# Shaping a minibinder against a Paenibacillus DUF1292 protein

The starting design is a largely helical, 94-residue minibinder set against a DUF1292 domain-containing protein from Paenibacillus.

Target sequence: MSEVKRIAILKPVFGTEVDLIGDQGETEPYRIAAEFQLGDRAYAGLQSQSMRKDDEIAFFRILIDGEQEPELESIEDDEEWEAVAEAYDDLLFEGDERP

Starting binder: SEKFEEYMLRQLRKMFKSEKEVEEFLKLLEILRKKHGIKGLFPFVFMELVEKYGNLSPKEFAEKYVKELLKEREKRRRIQEEFRKDRDGILKIR

A model of the two together, with the target as the first chain:
Amino acid sequence: MSEVKRIAILKPVFGTEVDLIGDQGETEPYRIAAEFQLGDRAYAGLQSQSMRKDDEIAFFRILIDGEQEPELESIEDDEEWEAVAEAYDDLLFEGDERP
Amino acid sequence: SEKFEEYMLRQLRKMFKSEKEVEEFLKLLEILRKKHGIKGLFPFVFMELVEKYGNLSPKEFAEKYVKELLKEREKRRRIQEEFRKDRDGILKIR
Repeated sequence: MSEVKRIAILKPVFGTEVDLIGDQGETEPYRIAAEFQLGDRAYAGLQSQSMRKDDEIAFFRILIDGEQEPELESIEDDEEWEAVAEAYDDLLFEGDERP
Repeated sequence: SEKFEEYMLRQLRKMFKSEKEVEEFLKLLEILRKKHGIKGLFPFVFMELVEKYGNLSPKEFAEKYVKELLKEREKRRRIQEEFRKDRDGILKIR
């Protein structure tokens, strides 16, 4: 497995949540559940309130432009997405206090 | 991850009677993962399965683990698809 490392890119800028803005201007707050680097790319796991209730999470690339606020991009590649999902689970397992 | 791999080996050695059975499981798991294109082992899926089933053969346990891995991948893929349908790939955020 590629090495996964915790990072802080979104939280210093947005706090613990971001508002996702829909096509008609509607907003929904999403908790920043995780930020991590996998290889040379940065990723975020986001959860709405209903997703937290159902133990669901969505993953996105963090796009870093040193002149602008970071942006989020969807992950279209299934292989990339699966590697990111596993990296997140590894973070949870290693941070979990389970004996 | 390295910690999960150590945990998994420890549990397999408790579950199976011999190192030969552990090797049989690992070999079959690798074959089934390749067949289905599974890259992630999702530690919590393994942990739940170990808690539920203590008496399966290496073959039975590997098949059940792969079945649950496929279910988890499909569940997560469905969640992710909701965001792909928003089109241009860049999310509008605060």

Every structure and every effect on binding described here comes from calculation, not experiment.

The binder's Phe4 and Tyr7 in helix 1, with Pro43 and Met47 in helix 3, gather around target Phe93. Helix 4 runs past target Trp81, pairing arginines with nearby acids and resting its Phe83 against target Tyr30, Ala58 and Phe60. The binder's tail makes backbone hydrogen bonds and lays Leu91 and Ile93 against target Leu20 and Leu72. Each trial alters the current lead, the best binder so far.

## Trial 1

What does Tyr7→Trp do in helix 1?

Result: It is predicted to be tolerated, and the starting design remains the current lead. Either ring lies against target Phe93, so the larger aromatic surface seems to add little.

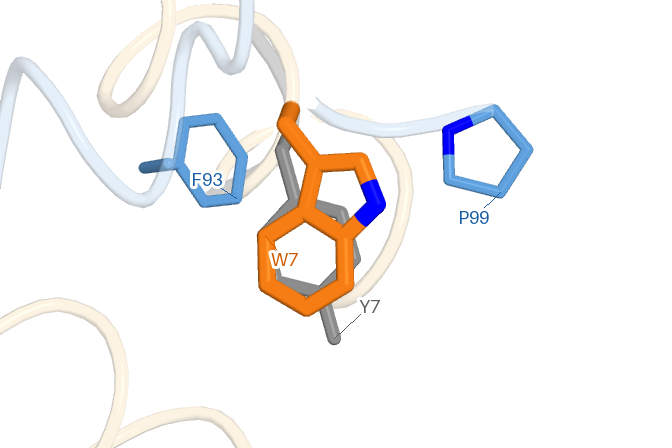
Tyr7→Trp with target Phe93 and Pro99; the old side chain is gray, the new one orange and target residues blue. Throughout, dashed lines are the polar contacts of just the one model drawn; the description keeps to bonds found in a majority of the models.

## Trial 2

How does Phe4→Val + Leu41→Met + Ile90→His fare?

Result: Predicted binding is about the same, and none is kept. Binder Val4 still meets target Phe93, while Met41 loses a marginal contact with target Glu86. In the tail, His90 trades packing against target Glu73 for a hydrogen bond to Glu71. Binder Gln80 loses its hydrogen bond to target Trp81, so gains and losses may cancel.

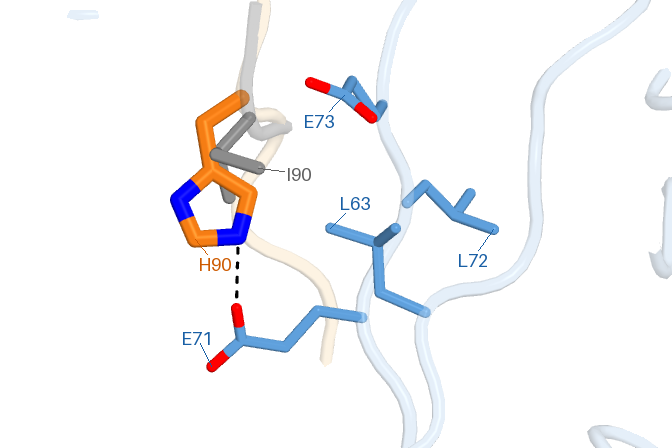
Ile90→His with target Leu63, Glu71, Leu72 and Glu73.

## Trial 3

What follows from Tyr7→Phe + Arg77→Val + Gln80→Thr, in helices 1 and 4?

Result: The combination is strongly disfavored by the calculation and dropped. Previously, binder Tyr7 touched target Phe93, Arg77 paired with target Glu82, and Gln80 hydrogen-bonded to target Trp81. The variant cannot be placed reliably, so its contacts are unknown. Two short, beta-branched residues could unsettle helix 4, but no single substitution can be blamed.

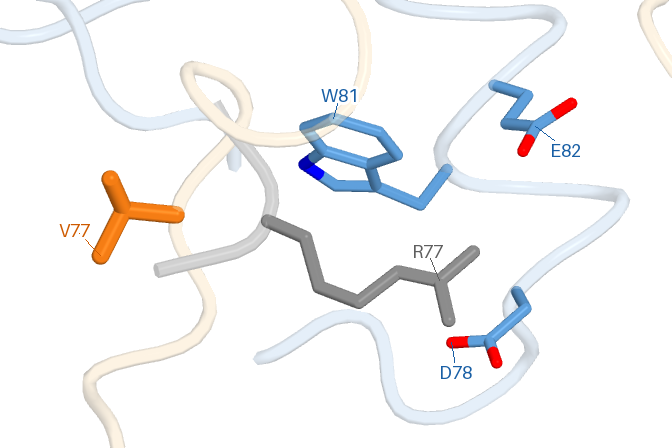
Arg77→Val, with the variant laid onto the earlier pose, beside target Asp78, Trp81 and Glu82.

## Trial 4

What would you expect from Leu69→Tyr in helix 4?

Result: The modelled interaction gets stronger, and this becomes the current lead. Leucine had no consistent partner, whereas tyrosine hydrogen-bonds to target Glu82, probably because its longer side chain carries a hydroxyl within reach. Binder Phe42 also gains a backbone hydrogen bond to target Glu86, and binder Arg73 and Arg77 settle against target Trp81.

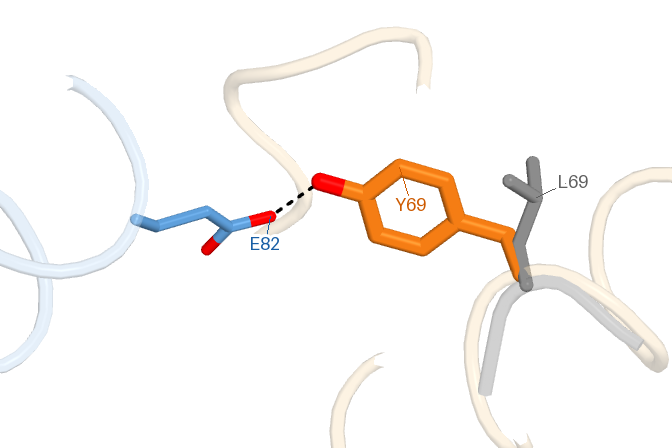
Leu69→Tyr with target Glu82.

## Trial 5

Where does Tyr69→Gln + Arg84→Pro + Gly89→Ala take the design?

Result: It is predicted to weaken binding and is set aside. Binder Gln69 lacks the bond to target Glu82. Pro84 gives up arginine's contacts with target Ile75, Glu76 and Asp78, making a backbone hydrogen bond to target Ser74, while Ala89 loses glycine's bonds to that serine. Any of these losses could contribute.

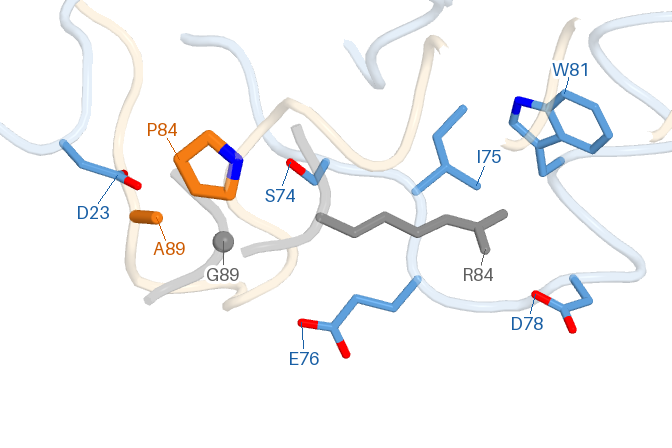
Arg84→Pro + Gly89→Ala with target Asp23, Ser74, Ile75, Glu76, Asp78 and Trp81.

## Trial 6

How about Glu72→Tyr + Arg77→Leu + Ile93→Trp, in helix 4 and the tail?

Result: The set is favored by the calculation, and all three are carried forward. Binder Tyr72 hydrogen-bonds to target Asp89, where glutamate had no stable contact. Leu77 keeps arginine's packing against target Trp81 and adds Asp78. Trp93 retains target Phe14, exchanges Leu20 and Leu72 for Val18 and Glu71, and bonds backbone to backbone with target Asp19. Replacing an acid with a hydrogen-bond donor plausibly suits this acidic surface, but the credit cannot be divided.

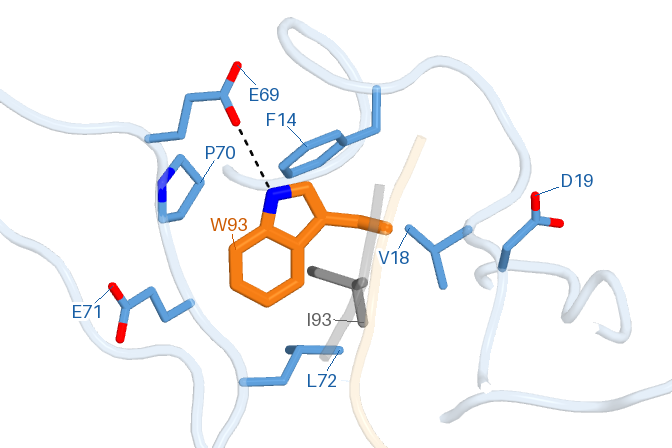
Ile93→Trp with target Phe14, Val18, Asp19, Glu69, Pro70, Glu71 and Leu72.

## Trial 7

What happens with Gly37→His + Tyr72→Arg + Arg73→His?

Result: The modelled interaction gets much weaker, so the current lead stands. Binder His37 loses glycine's faint contact with target Glu82, and His73 replaces a salt bridge to that acid with a hydrogen bond. Arg72 fails to hold target Asp89 as tyrosine did, suggesting that opposite charge alone does not secure a contact.

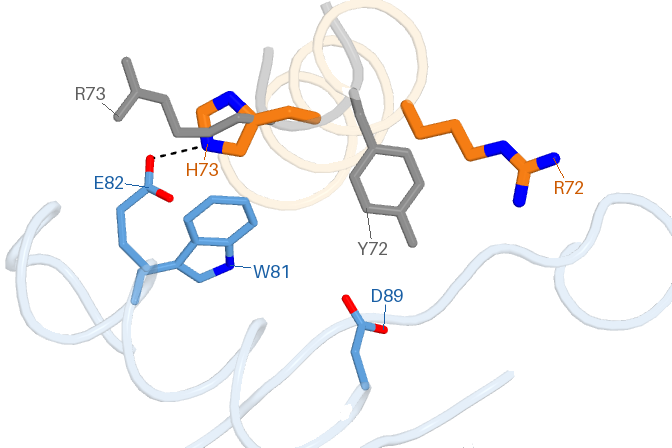
Tyr72→Arg + Arg73→His with target Trp81, Glu82 and Asp89.

## Trial 8

How does the design respond to Pro43→Thr in helix 3?

Result: The substitution is computed to be unfavorable, and proline stays. Threonine still touches target Phe93 and hydrogen-bonds to Asp90, but loses packing against Asp89. Binder Tyr72 also loses its bond to target Asp89. Proline's rigid ring may help keep this region aligned.

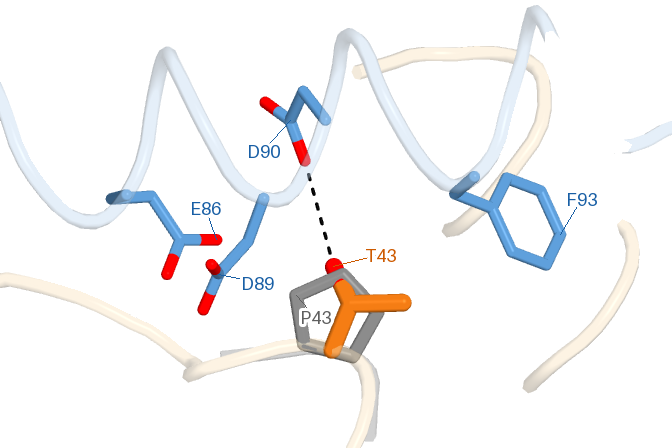
Pro43→Thr with target Glu86, Asp89, Asp90 and Phe93.

## Trial 9

What does Ile79→Val do in helix 4?

Result: The modelled interaction hardly changes, and isoleucine is retained. Both side chains rest against target Glu56, so the extra carbon appears dispensable.

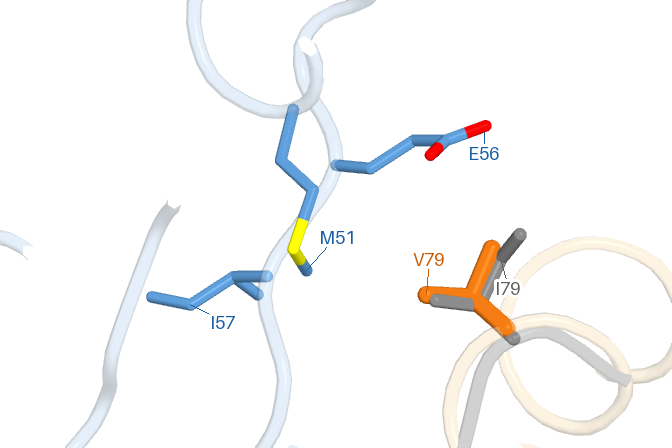
Ile79→Val with target Met51, Glu56 and Ile57.

## Trial 10

What comes of Phe44→Val + Met47→Lys + Trp93→Ile?

Result: Together they are predicted to be damaging and are discarded. In helix 3, Phe44 covered target Asp89, Leu92 and Phe93, whereas valine only grazes Asp89. Lys47 preserves methionine's contact with target Phe93, and Ile93 returns to target Phe14, Leu20 and Leu72. Lost aromatic surface is a plausible cause, though the added charge could also matter.

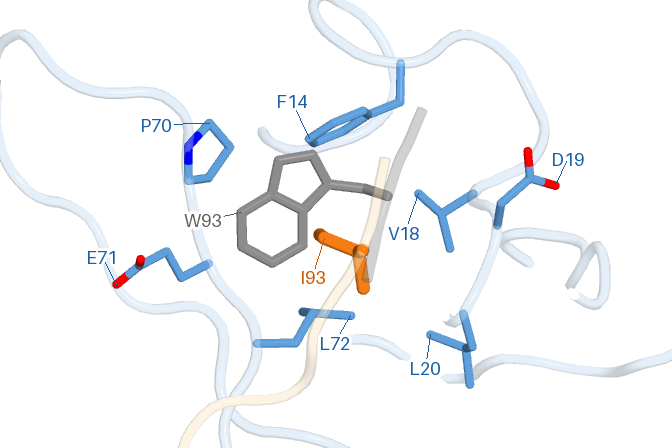
Trp93→Ile with target Phe14, Val18, Asp19, Leu20, Pro70, Glu71 and Leu72.

## Trial 11

And Glu51→Ser, in helix 3?

Result: It is computed to be neutral, and the current lead is unchanged. Neither residue engages the target consistently, which may be why removing this negative charge brings no benefit.

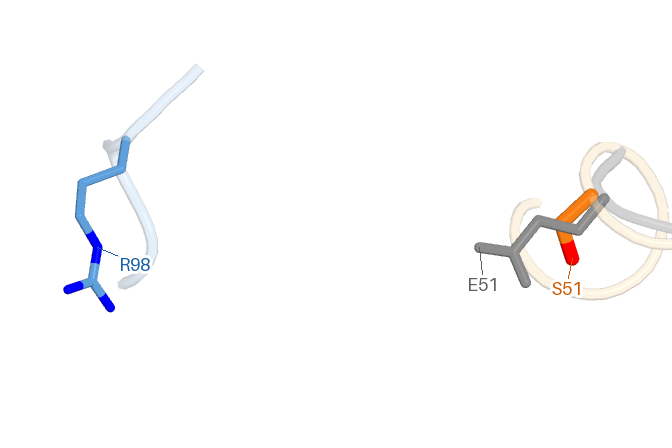
Glu51→Ser with target Arg98.

## Trial 12

How do the loop substitutions Gly40→Asp + Ile90→Phe + Leu91→Ile fare?

Result: They are predicted to weaken binding greatly and are not kept. Where glycine only brushed the surface, binder Asp40 presses a negative charge against target Glu86, and binder Leu41 loses its backbone bond to that acid. In the tail, position 90 remains peripheral, while Ile91 keeps target Phe60 and Leu72 and adds Leu20. Repulsion is a reasonable suspect, though it is not tested alone.

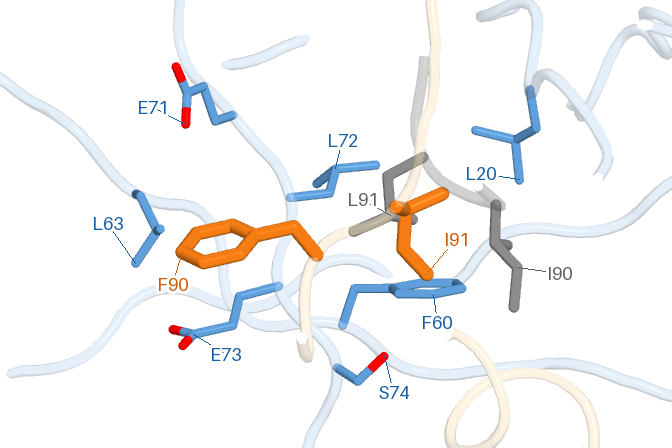
Ile90→Phe + Leu91→Ile with target Leu20, Phe60, Leu63 and Glu71 through Ser74.

## Trial 13

What about Ile38→His, in the loop before helix 3?

Result: The calculation disfavors it, so isoleucine stays. Isoleucine scarcely reached target Glu82, while histidine lies against target Met1 and Ala83. Other contacts appear too, including a salt bridge from binder Lys39 to target Asp90. These gains do not explain the decline.

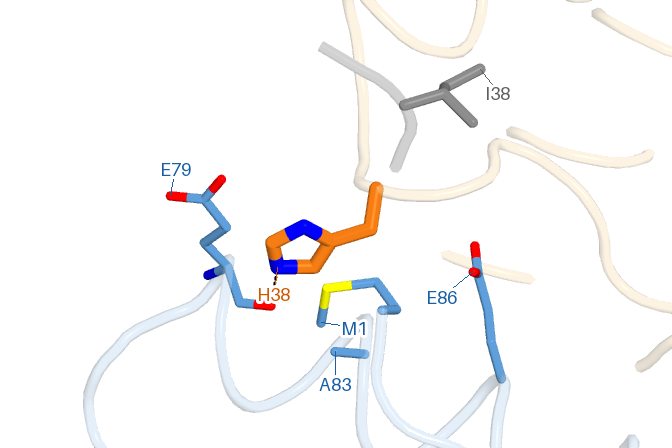
Ile38→His, with the old binder laid onto the new pose, beside target Met1, Glu79, Ala83 and Glu86.

## Trial 14

What would you predict for Leu77→Lys in helix 4?

Result: It is computed to be highly unfavorable, and leucine is retained. Lysine still touches target Trp81 and turns packing against Asp78 into a salt bridge, but binder Arg84 loses its hydrogen bond to the backbone of target Ile75. Leucine's compact hydrophobic shape may fit here better than a flexible, charged chain that is costly to take out of water.

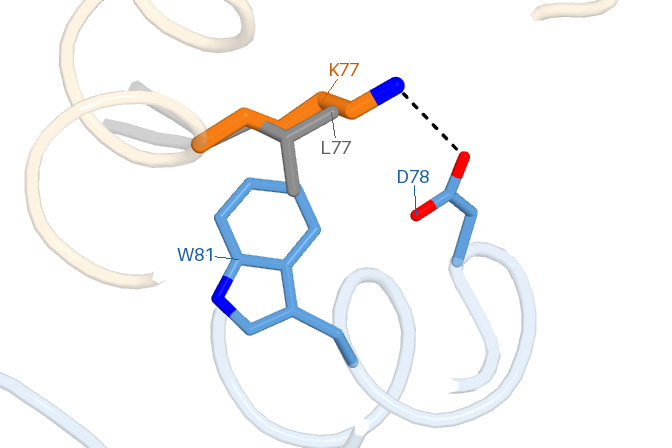
Leu77→Lys with target Asp78 and Trp81.

## Trial 15

What does Leu41→Asn do in the loop before helix 3?

Result: It is predicted to be advantageous and joins the current lead. Both residues hydrogen-bond to target Glu86 through their backbone, so the direct contact offers no explanation. Elsewhere, binder Lys3 gains a salt bridge to target Asp96, and Phe44 reaches target Arg98 and Pro99. Asparagine may favor a loop shape that positions these residues better.

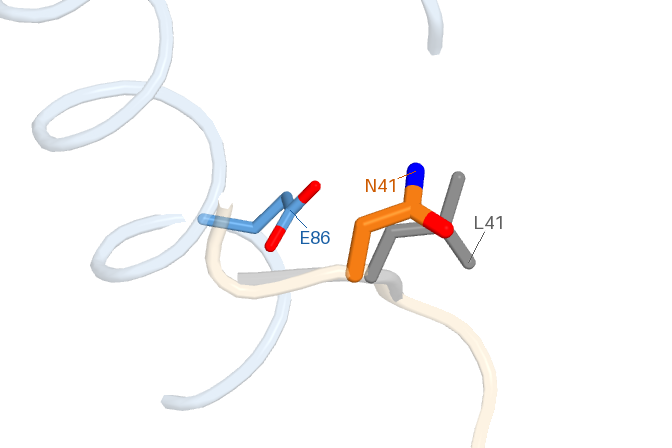
Leu41→Asn with target Glu86.

## Trial 16

How does Asp86→Glu play out in the binder's tail?

Result: Predicted binding stays level, and the substitution is not adopted. Aspartate sat close to the like-charged target Asp23, which glutamate only skims. Any relief may be offset by the lost salt bridge between binder Lys3 and target Asp96.

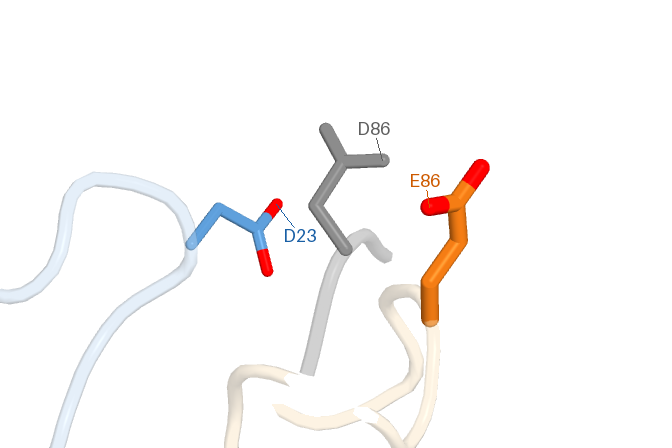
Binder Asp86→Glu with target Asp23.

## Trial 17

What happens with Phe42→Pro, just before helix 3?

Result: The modelled interaction gets far weaker, and phenylalanine stays. It lay against target Ala85 and Glu86 and made a backbone hydrogen bond to the latter, while proline makes no lasting contact. Proline lacks both the aromatic ring and a backbone NH, and either absence could matter. Binder Phe44 also lets go of target Arg98 and Pro99.

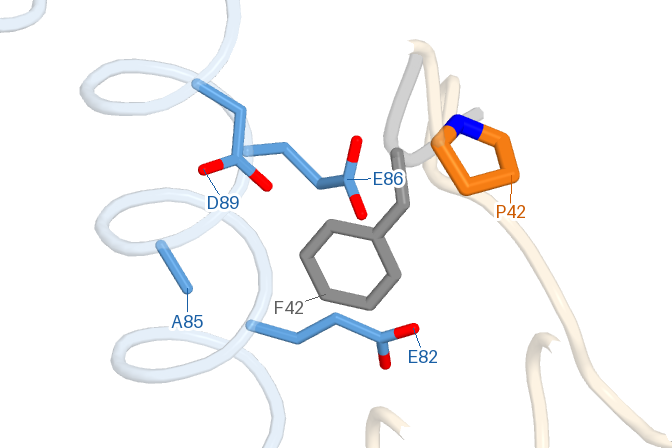
Phe42→Pro with target Glu82, Ala85, Glu86 and Asp89.

## The final design

The best design comes from trial 15 and carries Leu41→Asn + Leu69→Tyr + Glu72→Tyr + Arg77→Leu + Ile93→Trp. The calculation strongly favors it over the start, and its interface is predicted with confidence.

Final binder: SEKFEEYMLRQLRKMFKSEKEVEEFLKLLEILRKKHGIKGNFPFVFMELVEKYGNLSPKEFAEKYVKEYLKYREKRLRIQEEFRKDRDGILKWR

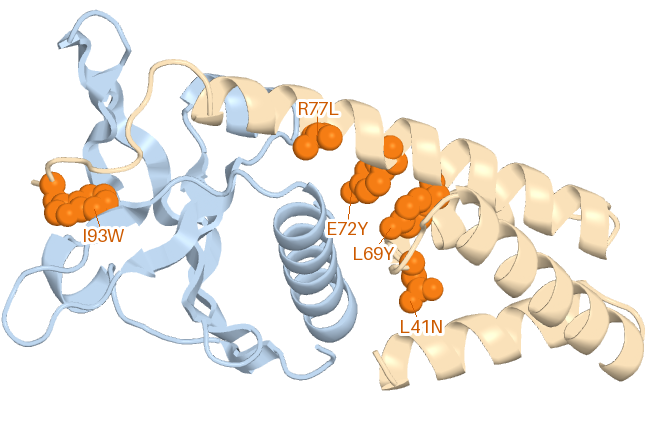
The final complex, with the target pale blue, the binder pale orange and side chains that differ from the start as orange spheres.

## What this target wants from a binder

Around target Phe93, the predictions favor a largely hydrophobic cluster from binder positions 4, 7, 43, 44 and 47. Position 7 accepts tyrosine or tryptophan, while position 43 prefers proline to threonine. The preceding loop does best with Asn41 and Phe42 offering their backbone to target Glu86.

Along helix 4, they favor hydrogen-bond donors that reach the target's acids: binder Tyr69 and Arg73 for target Glu82, binder Tyr72 and Arg76 for target Asp89, and binder Arg84 for target Asp78. Of these, only Tyr69 is tested alone. Binder Leu77 and Gln80 sit against target Trp81, and binder Phe83, Leu91 and Trp93 supply bulky side chains for further hydrophobic patches.

The predictions argue against histidine at binder position 38, proline at 42 and lysine at 77. With less certainty, because other substitutions came along, they also discourage an acid at 40, a small residue at 44, beta-branched residues at 77 and 80, and proline at 84. Even on this acidic target, they appear to reward fit more than added positive charge.